Side-chain changes in a minibinder against a Nocardiaceae HMA domain

The target was a protein from Nocardiaceae containing a heavy-metal-associated (HMA) domain, and the binder was a helical miniprotein of 84 residues.

Target sequence: MPSWSLRVDGLHCRSCVDTVIDEISEIPEVRSVTVELKSGESSVVLVDATEHIADAVVQAALHEGGTFDIVGGPPA

Starting binder: SSEEEIIEYFREVLKEFMRASVEAAETKDKEEFEKLIKEVKKYLKLLEELLKEAEGEFKKKIFELEDSFESILRSVKRMKRRLN

Folding the sequences together gives this model.
């Protein structure tokens, strides 16, 4: 089962972390999401899923929850 | 100061979203929940733009506002789901 990480901007609070987890978890293939909140830089989001998910799909999910952008990913 | 005025403006907007969320829940109006979701996202974007130049205590208060607006967004989305 693939596991990979993404760098994500816009996480400044606990509710932000919870939202990112919730929105990515809505993707059917996703089994778990872990967030390492980092002060002053993009946060690390670890995704564990039954299959790899394209950055565009993850970015769309993130935008449902707010202003969260994958570093180096699709334009907002 | 203008920073204090900005924070107070967002606090008043937050109060209005709380009020509107209760009203939408009472009327079970799916379209009102969708409108609220779009509006809250707009204000989250404005707060993120302010963070680009924010420093010190102003920056900390913007973080607190983002937490509150994000919490409302999560609550409204949950209430909308329950209508199904």
């Amino acid at each position: 089962m693939p596991s990979w990480s993404l760098r994500v901007d816009g996480l400044h609070c606990r509710s932000c972390v919870d939202t990112v987890i919730d929105e990515i978890s809505e993707i059917p293939e996703v089994r778990s999401v872990t967030v390492e909140l980092k002060s002053g830089e993009s946060s690390v989001v670890l995704v564990d899923a039954t299959e790899h998910i394209a950055d565009a799909v993850v970015q769309a999910a993130l935008h449902e929850g707010g202003t969260f952008d994958i570093v180096g990913g699709p334009p907002a | 100061s203008s920073e204090e005025e900005i924070i107070e403006y967002f606090r008043e907007v937050l109060k209005e979203f709380m009020r509107a969320s209760v009203e939408a829940a009472e009327t079970k109006d799916k379209e009102e929940f969708e409108k609220l979701i779009k509006e809250v996202k707009k204000y989250l974007k404005l707060l993120e733009e302010l963070l680009k130049e924010a420093e010190g205590e102003f920056k900390k208060k913007i973080f607190e506002l983002e937490d509150s607006f994000e919490s409302i967004l999560r609550s409204v989305k949950r209430m909308k789901r329950r209508l199904n």

The site combined a target loop carrying His12 and Cys13, the helix from Arg14 to Glu26, and a helix end and loop from His63 to Phe68. The binder faced it with its second and third helices. All structures and outcomes here were computed, not measured, and real binding may differ.

1. The F63V variant was predicted to be inconsequential. In the binder's third helix, Phe63 had rested against target His12, whereas the smaller valine made no steady contact. The binder also docked differently, so this said little about the original contact's value. The starting design remained the current lead.

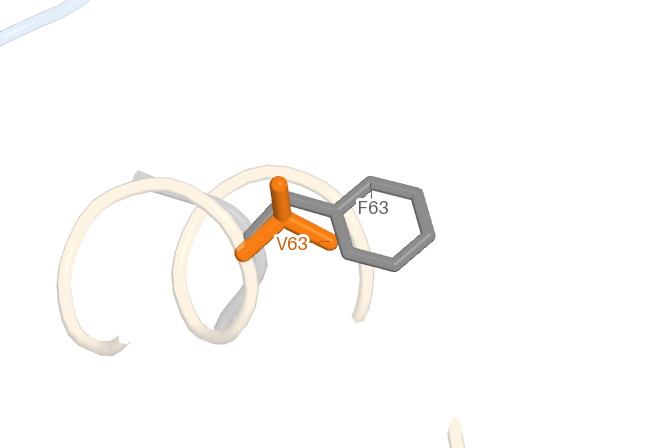
F63V, with the old binder laid onto the new pose and no target residue near enough to draw; close-ups show old side chains gray, new ones orange and target residues blue. Each close-up shows one of several predicted models, with close polar atoms joined by dashes; the text follows the consensus of the predictions, so the two can differ.

2. In the R74E variant, the modelled interaction with the target was preserved. Binder Arg74, in the third helix, had lain against target Asp18 and Thr19, hydrogen-bonded to the Asp18 backbone and formed a salt bridge with Asp22. Glutamate kept none of this and the pose changed, which may have masked the cost of facing acid with acid. It was not adopted.

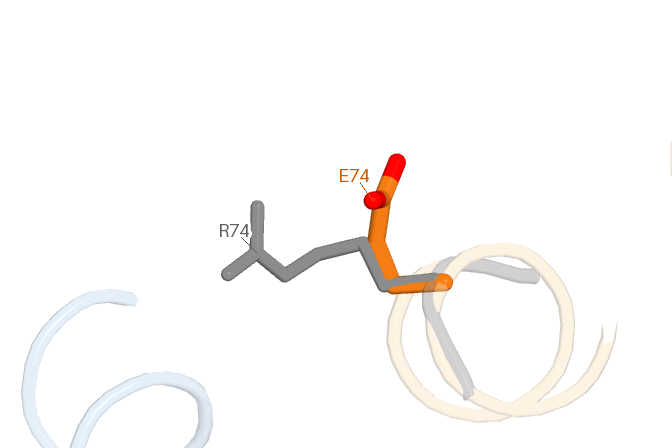
R74E, with the old binder laid onto the new pose and no target residue near enough to draw.

3. For K41E with E70R, the model expected binding to fall. Binder Lys41, in the second helix, had paired with target Glu64, while Glu70, in the third, had touched Ser15, Thr19 and Phe68. The variant could not be placed reliably and was dropped. Repulsion from Glu64 or crowding by arginine was plausible, but neither was isolated.

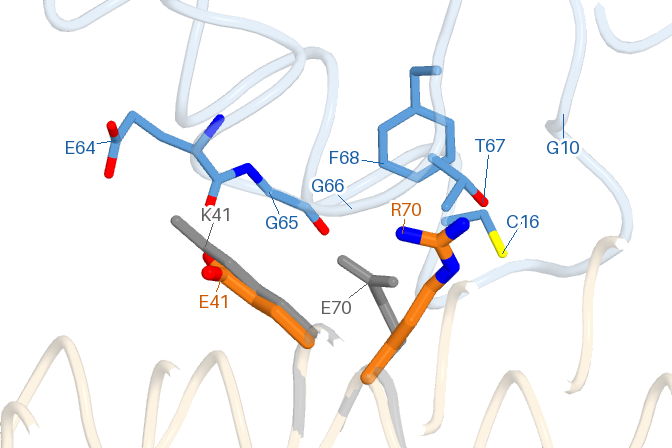
K41E and E70R, laid onto the earlier pose near target Cys16, Glu64 and Phe68.

4. The predicted verdict on E70H was highly beneficial. Histidine kept the glutamate's contacts, including a hydrogen bond to target Thr19, and also reached Cys16. A compact polar ring probably suited this partly hydrophobic spot better than a carboxylate. Nearby, binder Arg74 traded its backbone hydrogen bond to target Asp18 for a salt bridge. This became the current lead.

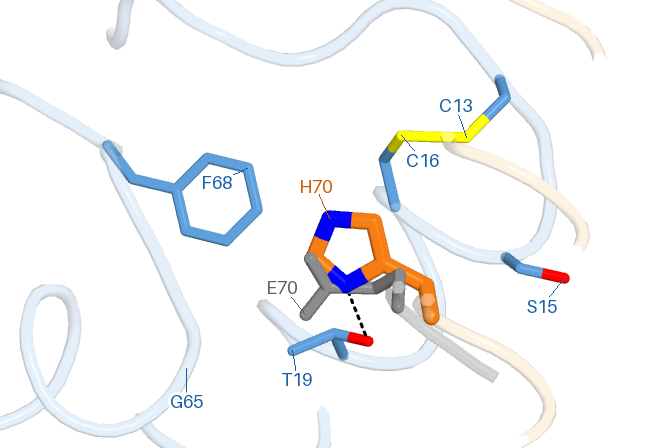
E70H beside target Ser15, Cys16, Thr19 and Phe68.

5. With K45T and F63I together, the predicted interaction was strengthened. Thr45, in the binder's second helix, only grazed target Thr67, as lysine had, and Ile63 took over the contact with His12. Elsewhere, binder Lys41 gained a hydrogen bond to the backbone of target His63, and binder Glu48 settled against His12. Neither mutation could be credited alone, and both were carried forward.

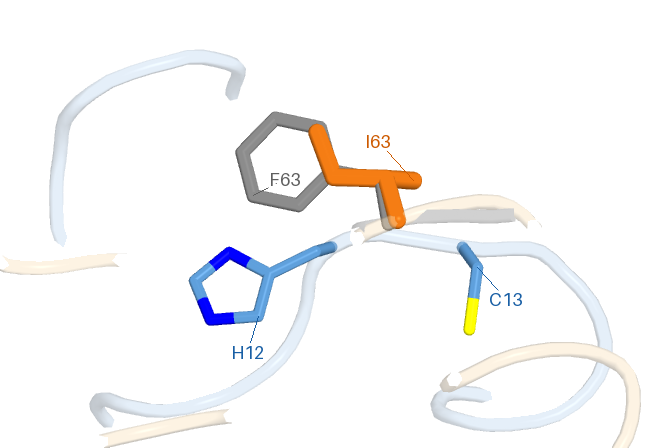
F63I beside target His12 and Cys13.

6. For D67L with H70T, the model expected binding to fall sharply. Binder Asp67, in the third helix, had touched target Cys13 and hydrogen-bonded to both the side chain and backbone of Ser15. In a changed pose, Leu67 met target Arg14 and Leu37, and Thr70 met only Arg14. Leucine's side chain cannot hydrogen-bond, but its share of the loss was unclear. Both were discarded.

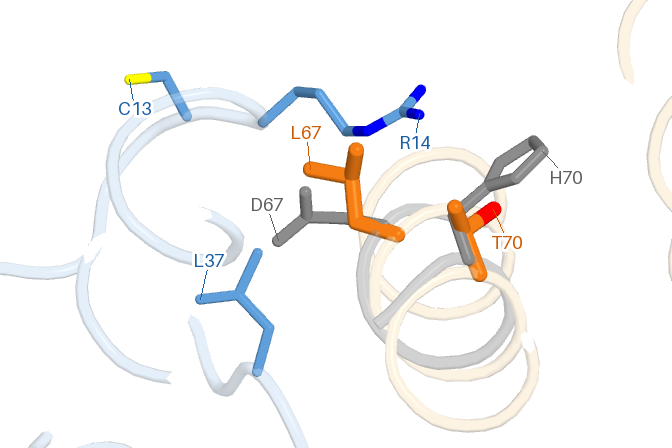
D67L and H70T, with the old binder laid onto the new pose, near target Cys13, Arg14 and Leu37.

7. E48D was predicted to be highly detrimental. From the binder's second helix, Glu48 had hydrogen-bonded to target His12 and leaned on both it and Thr67. Aspartate, with the same charge but one methylene fewer, merely brushed them, suggesting that reach mattered. Glutamate stayed.

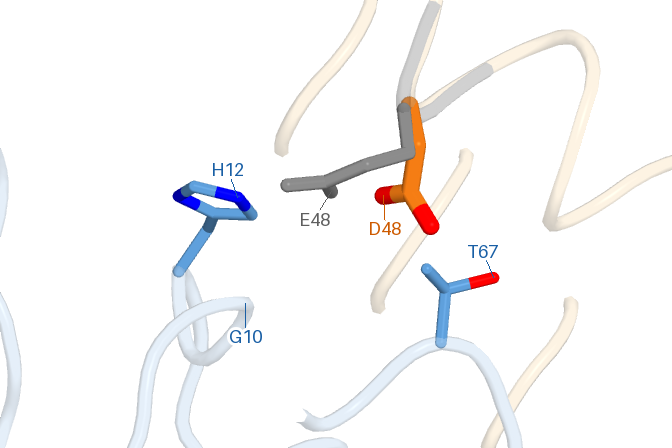
E48D near target Gly10, His12 and Thr67.

8. In the K41R variant, the modelled interaction was weakened. Binder Lys41 had hydrogen-bonded to the backbones of target His63 and Glu64, at the end of a helix. Arginine kept the Glu64 bond and formed a salt bridge there, but lost His63. Lysine's compact amine seemed the better match for those backbone carbonyls, and it was retained.

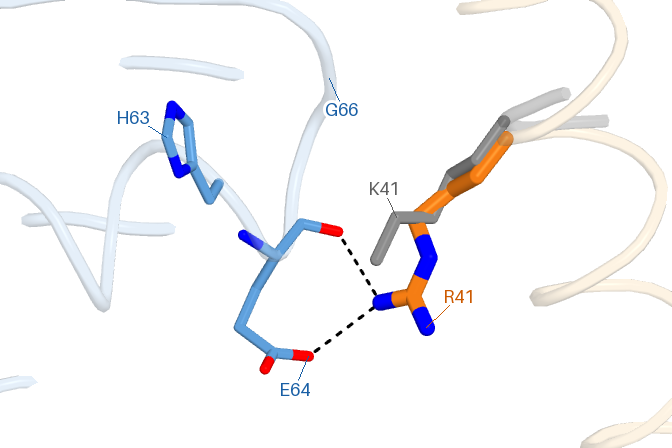
K41R near target His63, Glu64 and Gly66.

9. For H70T alone, the model expected a steep fall in binding. Threonine touched only target Ser15, giving up Cys16, Phe68 and the hydrogen bond to Thr19, probably because it was too short. A new salt bridge from binder Lys77 to target Glu64 did not compensate, so histidine stayed. Trial 6 therefore did not need D67L to explain its loss.

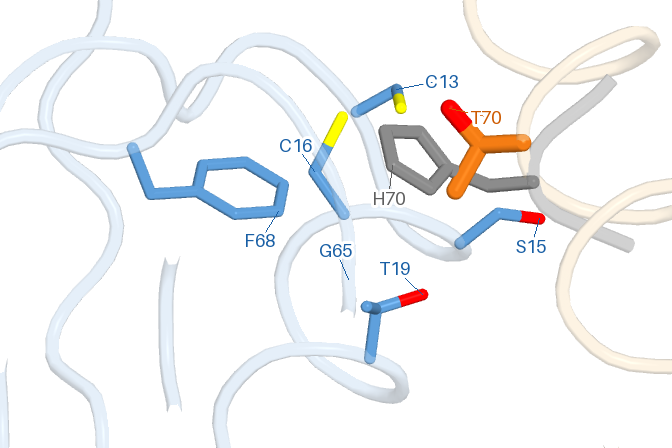
H70T near target Ser15, Cys16, Thr19 and Phe68.

10. H70Y came out as detrimental in the prediction. Tyrosine covered the same target residues as histidine but lacked the Thr19 hydrogen bond. Binder Lys41 also lost its bond to target His63, and binder Leu73 left target Gly65, perhaps because the larger ring pushed the surfaces apart. The current lead stood.

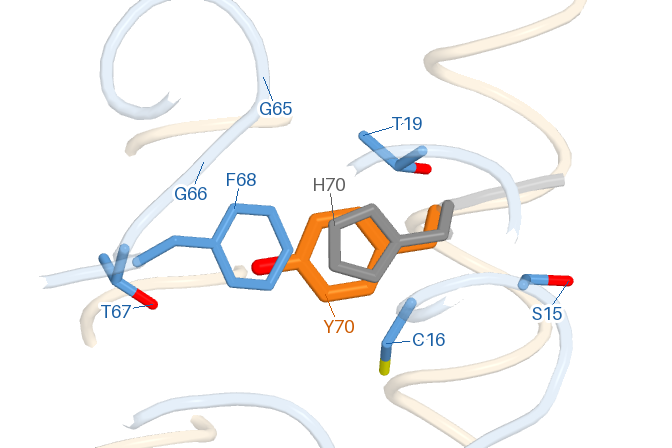
H70Y beside target Ser15, Cys16, Thr19 and Phe68.

11. With L73F and K77Y, the predicted interaction was greatly weakened. In the binder's third helix, Leu73 had sat on target Gly65, while Lys77 had formed a salt bridge with Glu23 and a hydrogen bond to the Glu64 backbone. No dependable docking emerged, and the pair was dropped. Losing a positive charge beside acidic residues was a possible cause, as was the added bulk.

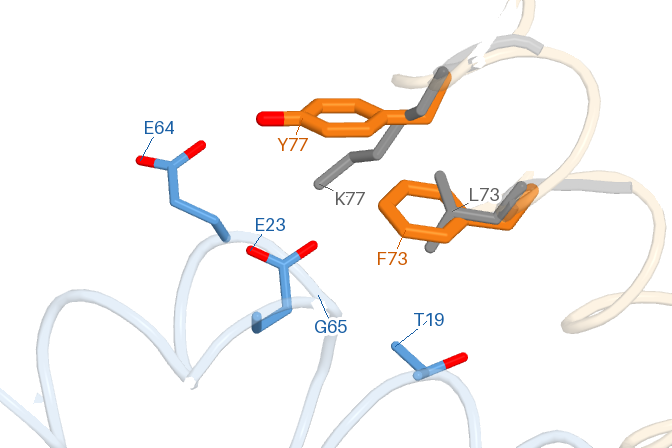
L73F and K77Y near target Thr19, Glu23, Glu64 and Gly65.

12. For E66D, the model expected binding to drop substantially. Binder Glu66, in the third helix, had only skimmed target His12, Cys13 and Cys16, and aspartate did the same, so the contacts did not explain the result. Glutamate was kept.

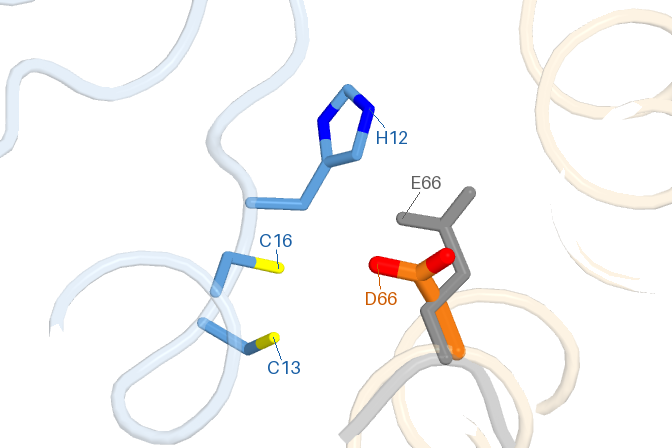
E66D near target His12, Cys13 and Cys16.

13. The predicted verdict on L51Y was beneficial. Leu51, in the binder's second helix, had made a nonpolar contact with target His12. Tyrosine kept that contact and added a hydrogen bond, which plausibly suited an imidazole that is both aromatic and polar. Binder Glu48 no longer leaned on His12 but still hydrogen-bonded to it. This became the current lead.

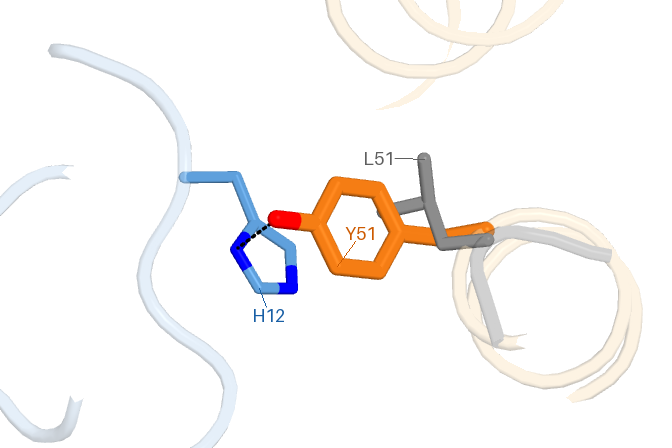
L51Y beside target His12.

14. With L73F alone, the modelled interaction was preserved. Phenylalanine touched target Thr19 as well as Gly65, but binder Thr45 lost its contact with target Thr67, and binder Lys77 lost its bond to the Glu64 backbone. These changes may have cancelled, and leucine stayed. The result cast suspicion on K77Y in trial 11, although the background had since changed.

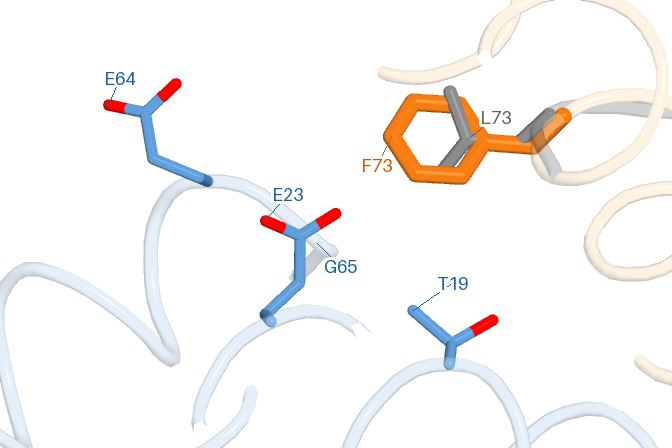
L73F near target Thr19, Glu23, Glu64 and Gly65.

15. For E66A with H70S, the model expected binding to fall markedly. Binder Ala66 only brushed target Cys13. Ser70 hydrogen-bonded to target Thr19 and the Ser15 backbone but missed Cys16 and Phe68. Binder Tyr51 also lost its hydrogen bond to His12, and binder Arg74 its salt bridge to Asp18. Hydrogen bonds may not have replaced the ring's coverage, though either mutation could have been responsible. Neither was kept.

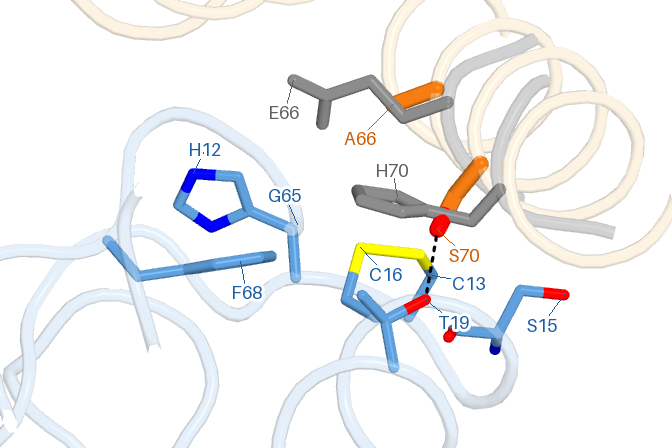
E66A and H70S near target His12, Cys13, Ser15, Cys16, Thr19 and Phe68.

16. E48R with L73W was predicted to be strongly detrimental. Binder Arg48 hydrogen-bonded to the backbone of target Thr67 instead of to His12, while Trp73 spread across Thr19, Glu23, Glu64 and Gly65. Binder Glu66 gained a hydrogen bond to His12, but Tyr51 lost its own, and both Lys41 and Lys77 let go of the target's Glu64 backbone. The broader contact apparently did not repay that disruption, and both mutations were discarded.

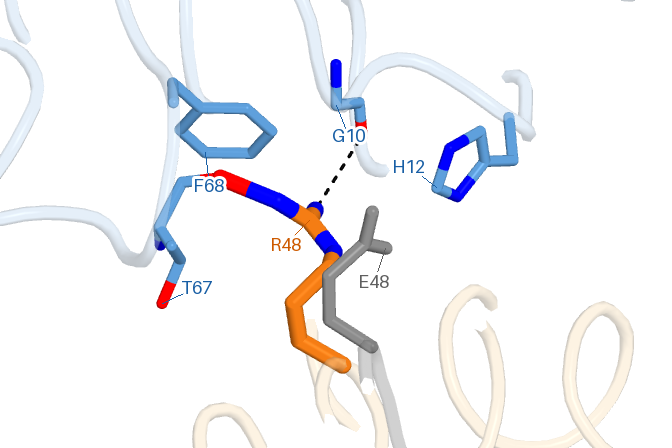
E48R near target Gly10, His12, Thr67 and Phe68.

17. In the L73I variant, the predicted interaction was weakened. Isoleucine lost the binder's steady contact with target Gly65. Because it branches closer to the backbone, it probably could not reach that surface as leucine and the aromatic residues had. Leucine was retained.

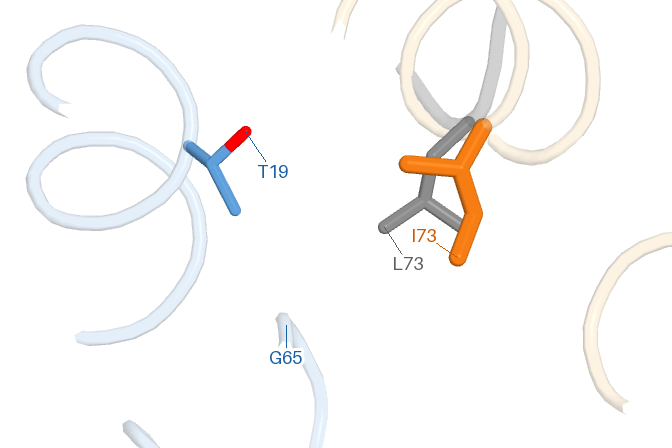
L73I near target Thr19 and Gly65.

The best design came from trial 13 and carried K45T, L51Y, F63I and E70H. It had a confidently modelled interface and was predicted to bind far better than the start.

Final binder: SSEEEIIEYFREVLKEFMRASVEAAETKDKEEFEKLIKEVKKYLTLLEELYKEAEGEFKKKIIELEDSFHSILRSVKRMKRRLN

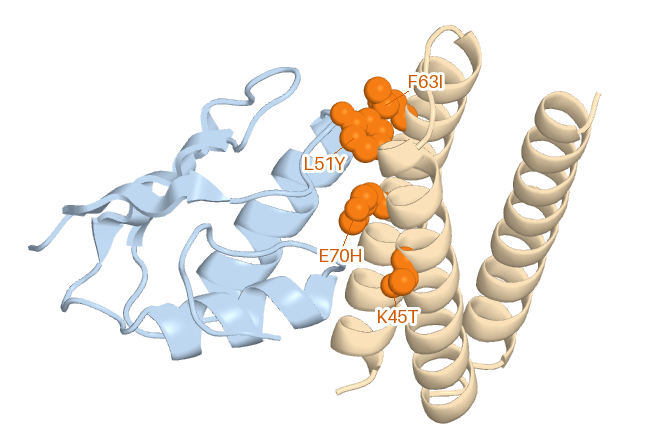
The final complex, with the target pale blue, the binder pale orange and the changed side chains as orange spheres.

For this target, the predictions favored histidine at binder position 70, covering target Ser15, Cys16 and Phe68 while hydrogen-bonding to Thr19. Around target His12, they favored a long acid at binder position 48 and a hydrogen-bonding aromatic at 51, with Ile63 and Thr45 supported only as a pair. Binder Lys41 suited the backbone at target His63 and Glu64, and position 73 accepted leucine or phenylalanine over Gly65.

Binder Asp67 held target Ser15, while Arg74, Lys77 and Arg81 met the acidic stripe of target Asp18, Asp22, Glu23 and Glu26. The need for these was less established, since R74E was tolerated in another pose and the others were never changed alone. The predictions argued against shortening binder Glu48 or Glu66, and against threonine or tyrosine at 70, arginine at 41 and isoleucine at 73.